The target was a NifB-domain protein from Eubacteriales.

Target sequence: MKYNVAVASSDGKLVNRHFGRAEKFYIYEIADKTFSFIEERDTKAICNGGSHEESDFNSTIELLKDCQIVIVSQIGYAAEKYIGERGLVALEIPGFIDEVLEKLSKRVNLIFKGVK

Starting nanobody, numbered sequentially rather than by an antibody scheme: QVQLVESGGGLVQAGDSLRLSCAASGRYVPILTMAWFRQAPGKEREFVAAIDFLFRSTYYADSVRGRFTISKDNAKNTVNLRMNSLKSEDTAIYYCAAARVFREGGPSREENYGYWGQGTQVTVSS

A model of the two together, with the target as the first chain:
Amino acid sequence: MKYNVAVASSDGKLVNRHFGRAEKFYIYEIADKTFSFIEERDTKAICNGGSHEESDFNSTIELLKDCQIVIVSQIGYAAEKYIGERGLVALEIPGFIDEVLEKLSKRVNLIFKGVK
Amino acid sequence: QVQLVESGGGLVQAGDSLRLSCAASGRYVPILTMAWFRQAPGKEREFVAAIDFLFRSTYYADSVRGRFTISKDNAKNTVNLRMNSLKSEDTAIYYCAAARVFREGGPSREENYGYWGQGTQVTVSS
């Protein structure tokens, strides 16, 4: 199985951005228990630390429509609910991107087990 | 959507054991965390235990640590709560909850869970 994973990061090294404040997503492919970098994608931040309308997440969902997973340092309840209902799985795991992806690459299939 | 059905509640004596089960059905959204909460009459609903499906970490409220065990049956998408050494203060309606998100370090908050069962009564008499 192949999965595209978006990582919210300011520097390409750390998972360090809140979902709504991210201006870059680094896209990785996970396949065969390993990962590789694909590209970075730029976006405009959705929120400034407050509440916002659910439709404001649509631009990020479109930007990441080929991804199954987004990894962030933080995501609010409303944002997670909105994107999760539309098929984007959020993982709130701050840390070094390589370390997070190494662990995830070994277990990513468990996320989608039973989903058809 | 996802539906959660609890089972296994009942009336038991203090010191007894009881096993609750929660079956999740639905196929449109992955479930990454499941938890048990409980509510005694006249009290706020409180966290009991949670398990994440990604790294299989388990989490417990201090009041139940060492007595309760949460586990997942991967084949059936079922989460169990084995409750040993039950006390009268464990009397409550127990609710199963599920979330689509993994949050490192934060599974105890009710607002993290978008799906809830109807609850099952556990009564511990002395």
């Amino acid at each position: 199985m192949k999965y595209n994973v978006a990582v919210a990061s300011s520097d390409g090294k750390l998972v360090n951005r809140h979902f709504g404040r991210a201006e870059k997503f680094y896209i990785y492919e996970i396949a065969d228990k390993t990962f590789s970098f694909i590209e970075e994608r730029d976006t405009k931040a959705i929120c400034n630390g407050g509440s916002h309308e659910e439709s404001d997440f649509n631009s990020t969902i479109e930007l990441l429509k080929d991804c199954q997973i987004v990894i962030v340092s933080q995501i609010g309840y409303a944002a997670e609910k909105y994107i999760g209902e539309r098929g984007l799985v959020a993982l709130e795991i701050p840390g070094f991107i390589d370390e997070v992806l190494e662990k995830l690459s070994k277990r990513v299939n468990l996320i989608f087990k039973g989903v058809k | 959507q996802v539906q959660l059905v609890e089972s296994g509640g009942g009336l038991v004596q203090a010191g007894d054991s009881l096993r609750l089960s929660c079956a999740a059905s639905g196929r449109y959204v992955p479930i990454l965390t499941m938890a048990w909460f409980r509510q005694a009459p006249g009290k706020e609903r409180e966290f009991v235990a949670a398990i994440d499906f990604l790294f299989r970490s388990t989490y417990y409220a201090d009041s139940v640590r060492g007595r309760f065990t949460i586990s997942k049956d991967n084949a059936k998408n079922t989460v169990n709560l084995r409750m040993n050494s039950l006390k009268s203060e464990d009397t409550a309606i127990y609710y199963c909850a599920a979330a689509r998100v993994f949050r490192e370090g934060g599974p105890s908050r009710e607002e993290n869970y978008g799906y809830w069962g109807q609850g099952t009564q556990v009564t511990v008499s002395s």

All structures and outcomes below were computational predictions, and none was measured in an assay.

When Pro30Thr/Tyr113Phe was introduced into the starting design, predicted binding weakened. In the binder's CDR1, Pro30 had rested against target Val89, Ile111, Phe112 and Val115, whereas threonine kept only Ile111 and Val115. Binder residue 113 had no steady contact in either form. A poorer fit of polar threonine to this hydrophobic patch was the likelier cause, although the substitutions were not tested separately.

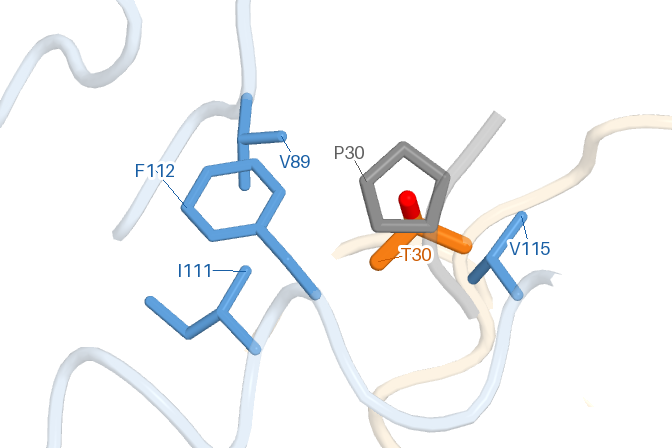
Pro30Thr beside target Val89, Ile111, Phe112 and Val115, with the old side chain gray, the new one orange and target residues blue. These views use one predicted model apiece and draw its polar contacts as dashes; the text counts only contacts that most of the models share.

Glu111Met, in the binder's CDR3, favored binding in the model and was carried forward. The glutamate had only grazed target Tyr77, but methionine packed against it. A flexible, nonpolar side chain probably suited the aromatic ring better than a carboxylate, which is costly to shield from water.

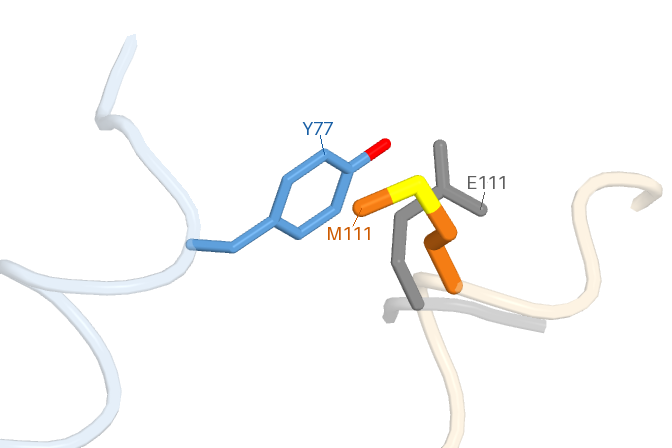
Glu111Met beside target Tyr77.

For Pro107Gln, also in CDR3, the computed verdict was a loss. Neither residue held a steady contact with the target. Elsewhere, binder Asn112 came against target Tyr77, but binder Leu32 left target Val89, and binder Arg100 lost its contact with target Gly84 and its hydrogen bond to the Lys81 backbone. Removing the rigid proline may have altered the loop indirectly.

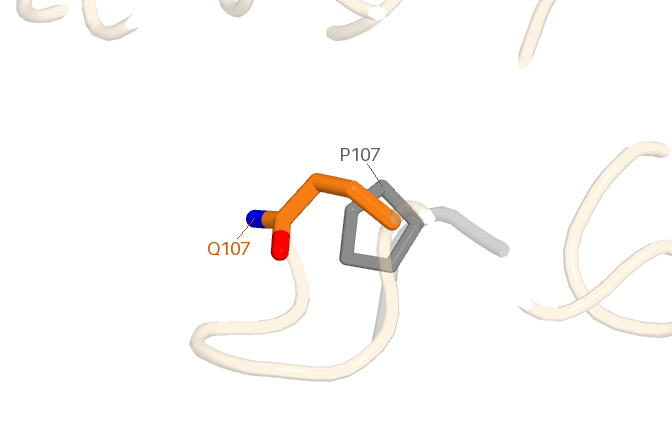
Pro107Gln, with no target residue close enough to be drawn.

Modeling suggested that the binder lost much of its affinity upon Arg103His. This CDR3 arginine had formed a salt bridge with target Glu92, hydrogen-bonded to the Ile75 backbone and lain against Tyr77 and Glu92. The variant could not be placed on the target with confidence. Histidine, shorter and mostly uncharged, presumably could not span the same partners.

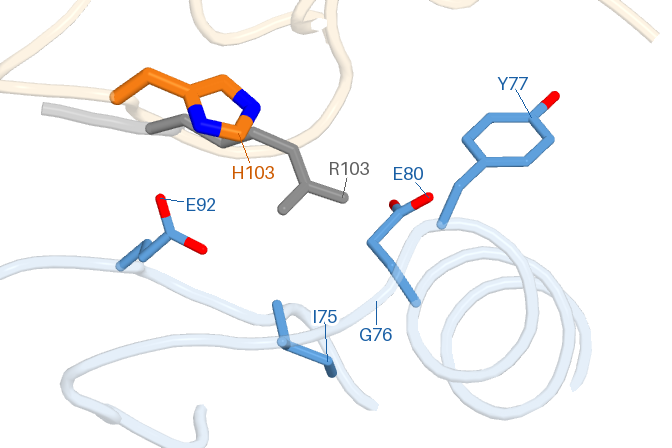
Arg103His with target Ile75, Gly76, Tyr77, Glu80 and Glu92.

There was reason to expect much weaker binding with Val101Glu. The CDR3 valine had fitted against target Glu80 and Ala90, and the variant yielded no reliable binding geometry. Placing a carboxylate in a small nonpolar site, next to the target's own negative charge, probably combined repulsion with a desolvation penalty.

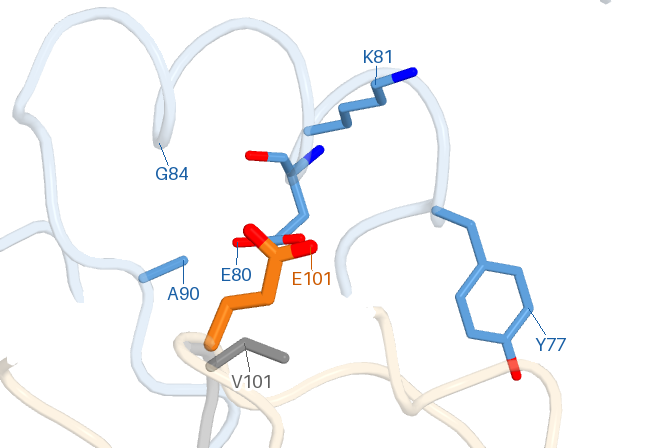
Val101Glu, laid onto the earlier design's pose, with target Tyr77, Glu80, Lys81, Gly84 and Ala90.

When Phe55Gln was introduced into the best design so far, predicted binding fell sharply. The CDR2 phenylalanine had lain against target Ile93 and Lys103, while the variant's position on the target was uncertain. A polar amide was probably a poor replacement for the broad nonpolar face of the ring.

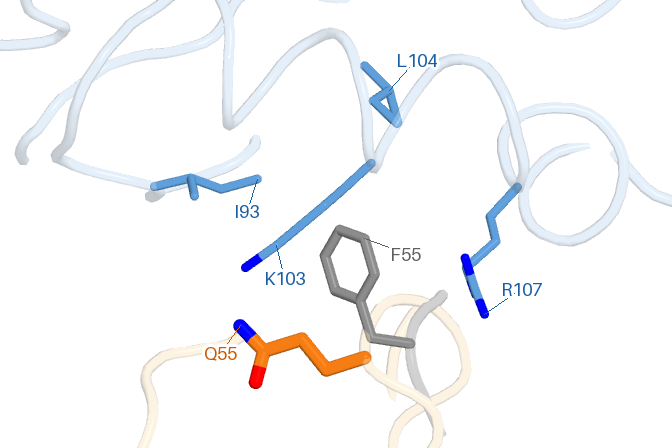
Phe55Gln with target Ile93, Lys103, Leu104 and Arg107.

Gly114Asn, in the binder's CDR3, was predicted to favor binding and joined Glu111Met in the best design so far. Glycine had made no steady contact, whereas asparagine donated a hydrogen bond to target Glu80. Binder Leu54 meanwhile lost contact with target Arg107. The new bond may have helped, as may the reduced backbone freedom that comes with replacing a glycine.

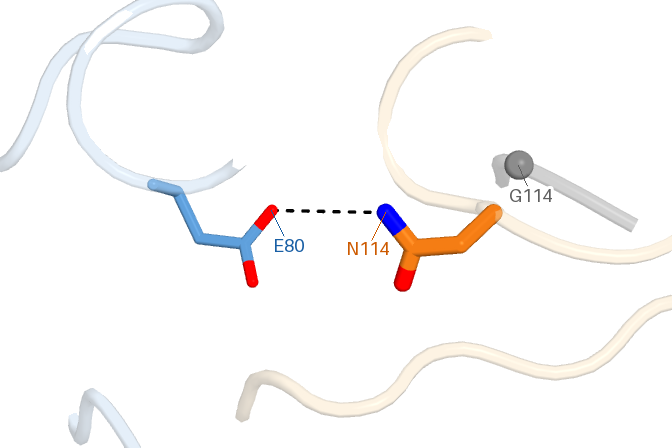
Gly114Asn beside target Glu80.

The computed verdict on Phe102Val was a loss. The CDR3 phenylalanine had paired its backbone with target strand residues Ala90 and Glu92 and rested its ring on Ile93. Valine kept the Glu92 pairing and touched Leu91, but gave up Ala90 and Ile93. Elsewhere, binder Leu54 regained target Arg107, binder Arg109 hydrogen-bonded to target Tyr77, and binder Leu32 left target Val89. The larger ring may have helped seat the loop along the strand.

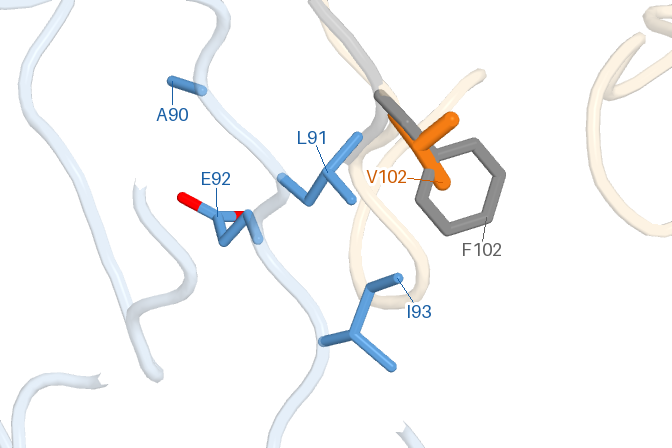
Phe102Val with target Ala90, Leu91, Glu92 and Ile93.

Modeling suggested that the binder retained its affinity upon Asn114His, and asparagine was kept. Histidine made no steady contact, so the hydrogen bond to target Glu80 disappeared, as did the salt bridge from binder Arg100 to that residue. Binder Glu104 gained contact with target Ile93. The contacts did not readily explain this tolerance, which suggested that the earlier gain at position 114 did not rest on the hydrogen bond alone.

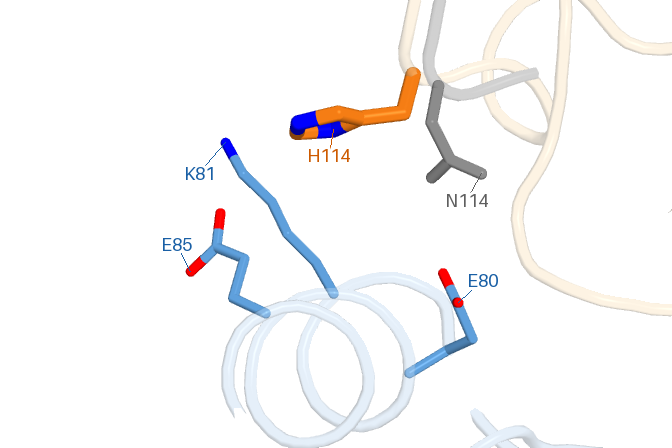
Asn114His with target Glu80, Lys81 and Glu85.

Glu104Pro/Pro107Gln was expected to make binding stronger, and both CDR3 substitutions were carried forward. Binder Glu104 had paired its backbone with target Glu92, but proline, which has no amide hydrogen, only brushed that residue. Binder Gln107 made no steady contact. Binder Phe55 moved from target Ile93 and Lys103 to Arg107, and binder Phe102 gained target Leu91. Removing a negative charge near Glu92, or reshaping the loop, may have outweighed the lost pairing. Pro107Gln alone had been unfavorable in an earlier background, but Glu104Pro was never tested alone, so the credit could not be divided.

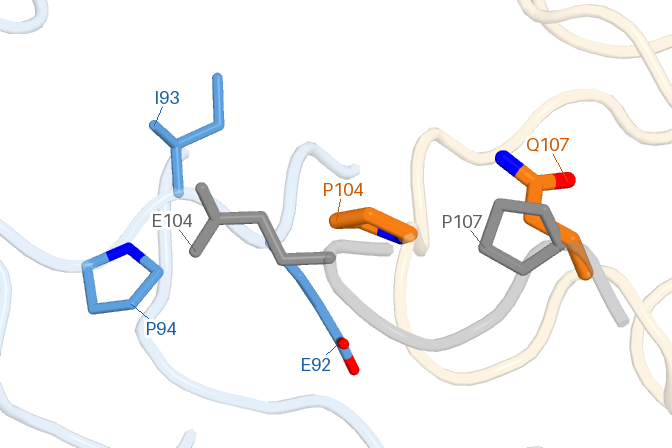
Glu104Pro/Pro107Gln with target Glu92, Ile93 and Pro94.

When Tyr28Phe was introduced, predicted binding was essentially unchanged, and the substitution was not kept. The CDR1 tyrosine had only skimmed Val115 and Lys116 at the target's C-terminal end, and phenylalanine skimmed Val115 alone. The hydroxyl group appeared to contribute little at this edge of the interface.

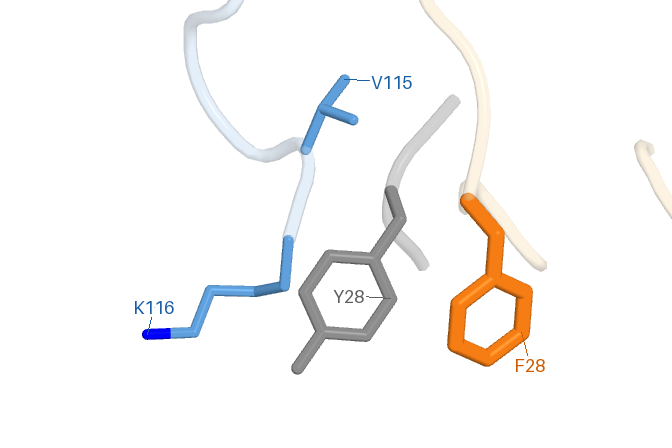
Tyr28Phe beside target Val115 and Lys116.

Leu54Pro, in CDR2, disfavored binding in the model. Leucine had nestled among target helix residues Leu104 and Arg107 and neighboring Ile111. Proline kept Ile111 and made a backbone hydrogen bond to Arg107, but no longer reached Leu104. New contacts from binder Phe55 to target Ile93 and from binder Pro104 to target Glu92 did not compensate. The compact ring probably left this hydrophobic site underfilled.

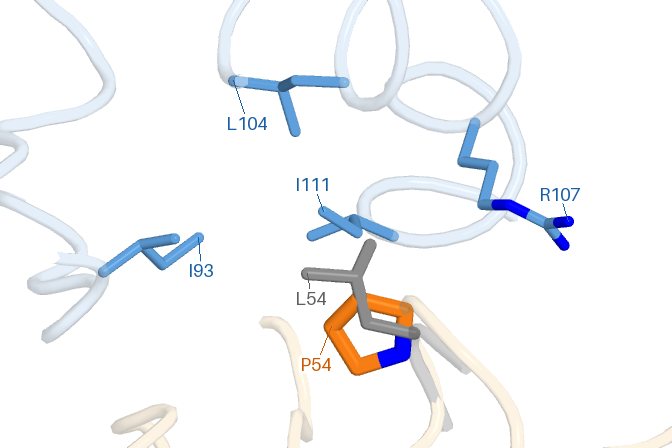
Leu54Pro with target Ile93, Leu104, Arg107 and Ile111.

For Leu32Met/Arg100Leu, the computed verdict was a large loss. In CDR1, methionine preserved the contacts of Leu32 with target Val89 and Ile111. In CDR3, Arg100 had formed a salt bridge with target Glu80, hydrogen-bonded to the Lys81 backbone and lain against Glu80 and Gly84; leucine kept only Gly84. Binder Val29 and Val101 gained target Glu85 and Ile75, respectively, and binder Arg103 formed a salt bridge with Glu80. The contacts pointed to the missing arginine, though the paired trial could not isolate it.

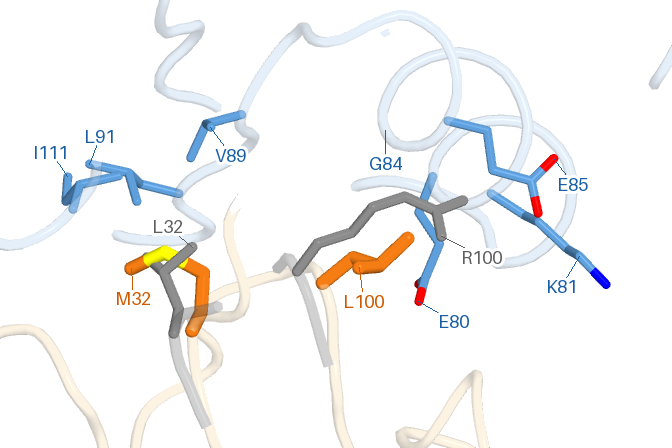
Leu32Met/Arg100Leu with target Glu80, Lys81, Gly84, Glu85, Val89, Leu91 and Ile111.

Modeling suggested a steep drop in affinity upon Leu54His/Arg109Tyr. Histidine lost the packing of Leu54 against target Leu104 and Ile111 and only grazed Arg107. In CDR3, tyrosine lost the faint contact of Arg109 with target Tyr77. The binder shifted on the target, and its Phe55 left target Arg107. A polar ring in the hydrophobic site was a plausible cause, consistent with Leu54Pro, but an effect of Arg109Tyr could not be excluded.

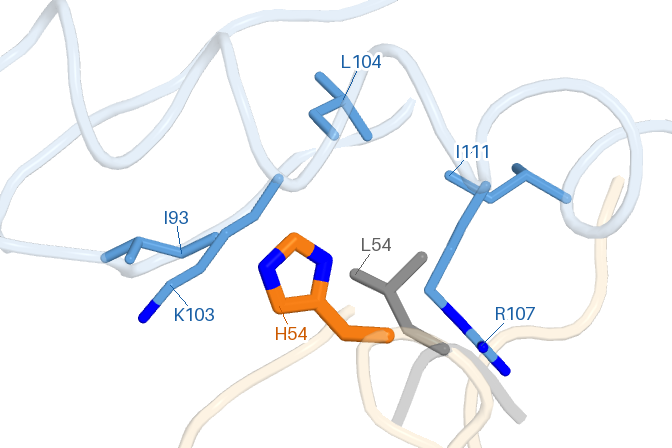
Leu54His with target Ile93, Lys103, Leu104, Arg107 and Ile111.

Tyr28Asn was expected to make binding neither stronger nor weaker, and tyrosine was kept. Like tyrosine, asparagine lay only loosely against target Val115 and Lys116. Together with Tyr28Phe, this suggested that the position needed neither a hydroxyl group nor an aromatic ring.

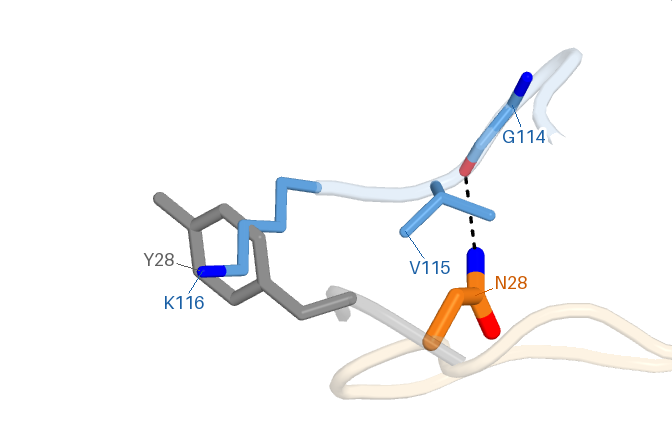
Tyr28Asn, with the old binder laid onto the new pose, beside target Gly114, Val115 and Lys116.

When Arg100His/Arg103Met was introduced, predicted binding weakened greatly. These binder arginines had supplied salt bridges to target Glu80 and Glu92 and hydrogen bonds to the Lys81 and Ile75 backbones. Without them, no dependable complex emerged. Neither replacement offered a long, positively charged side chain, although their separate effects were unresolved.

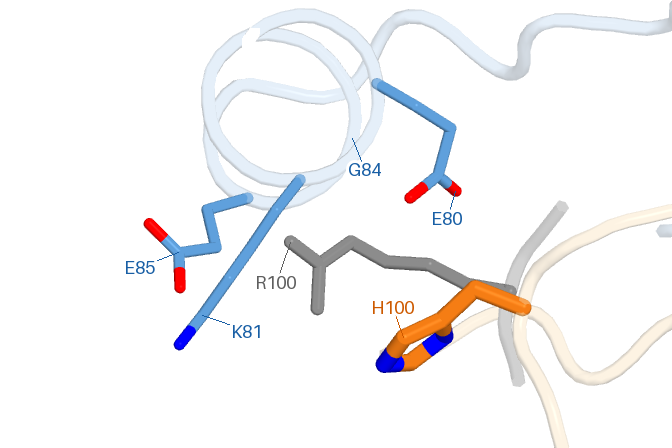
Arg100His with target Glu80, Lys81, Gly84 and Glu85.

Arg100Ala strongly disfavored binding in the model. Alanine made only marginal contact with target Glu80, Gly84, Val89 and Ala90, and both the salt bridge and the hydrogen bond to the Lys81 backbone were gone. Binder Pro104 settled against target Glu92 without offsetting the loss. This trial isolated the importance of Arg100. Because losing its salt bridge had been tolerated with Asn114His, its value probably lay in reach, packing and hydrogen bonding as well as charge.

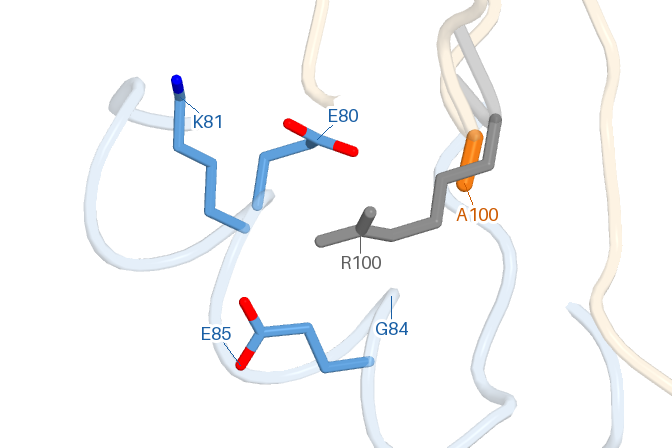
Arg100Ala with target Glu80, Lys81, Gly84 and Glu85.

The computed verdict on Pro104Arg was neutral, and proline was kept. Where proline had only brushed target Glu92, arginine made a backbone hydrogen bond to it and lay against Glu92 and Pro94. Binder Phe55 regained target Ile93, and binder Asn112 hydrogen-bonded to target Tyr77. These added contacts brought no clear benefit. Proline was evidently not essential, and since both residues lacked the original negative charge, its removal remained a possible explanation for the earlier gain.

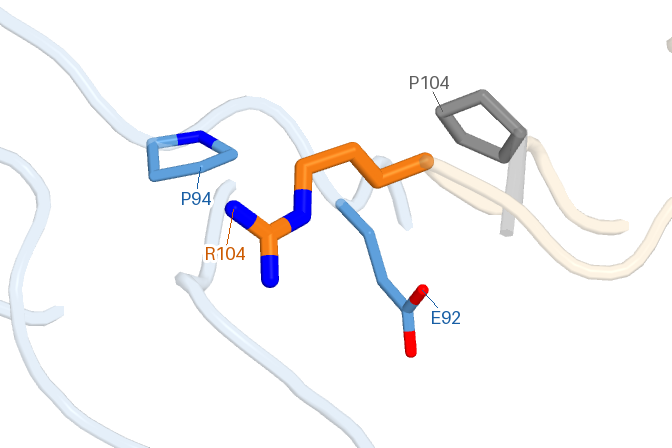
Pro104Arg beside target Glu92 and Pro94.

The best design overall carried Glu104Pro/Pro107Gln/Glu111Met/Gly114Asn, all in CDR3. It was predicted to bind far better than the starting design, with a confidently modeled interface.

Final sequence: QVQLVESGGGLVQAGDSLRLSCAASGRYVPILTMAWFRQAPGKEREFVAAIDFLFRSTYYADSVRGRFTISKDNAKNTVNLRMNSLKSEDTAIYYCAAARVFRPGGQSREMNYNYWGQGTQVTVSS

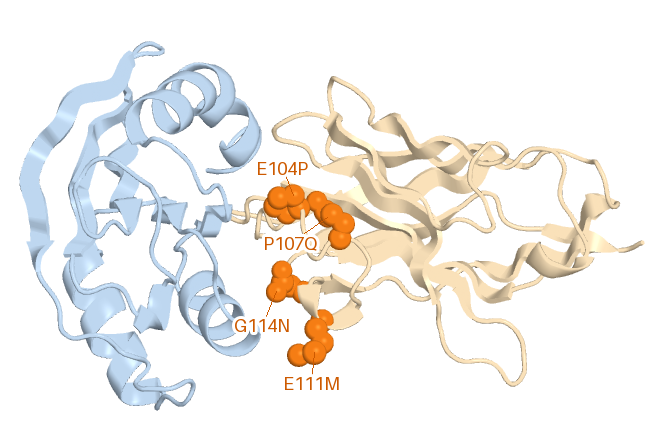
The whole final complex, with the target pale blue, the binder pale orange and side chains that differ from the start as orange spheres.

The predictions favored a binder anchored by CDR3 residues 100 to 103. Long, positively charged arginines at 100 and 103 met target Glu80 and Glu92 and nearby backbone groups. Between them, a small nonpolar residue at 101 fitted against target Glu80 and Ala90, and an aromatic residue at 102 covered Leu91 and Ile93 while its backbone paired with the target strand. Hydrophobic residues completed the interface: binder Pro30 and Leu32 on the patch around target Val89 and Ile111, and binder Leu54 and Phe55 along the helix bearing target Leu104 and Arg107.

Around this core, the predictions favored methionine over glutamate at binder position 111, facing target Tyr77, and asparagine or histidine over glycine at 114. Proline and arginine served about equally at 104, and position 28 was permissive. The changes to avoid were replacing either anchoring arginine with a shorter or uncharged residue, placing an acid at 101, and putting smaller or polar side chains at 54, 55, 102 and probably 30.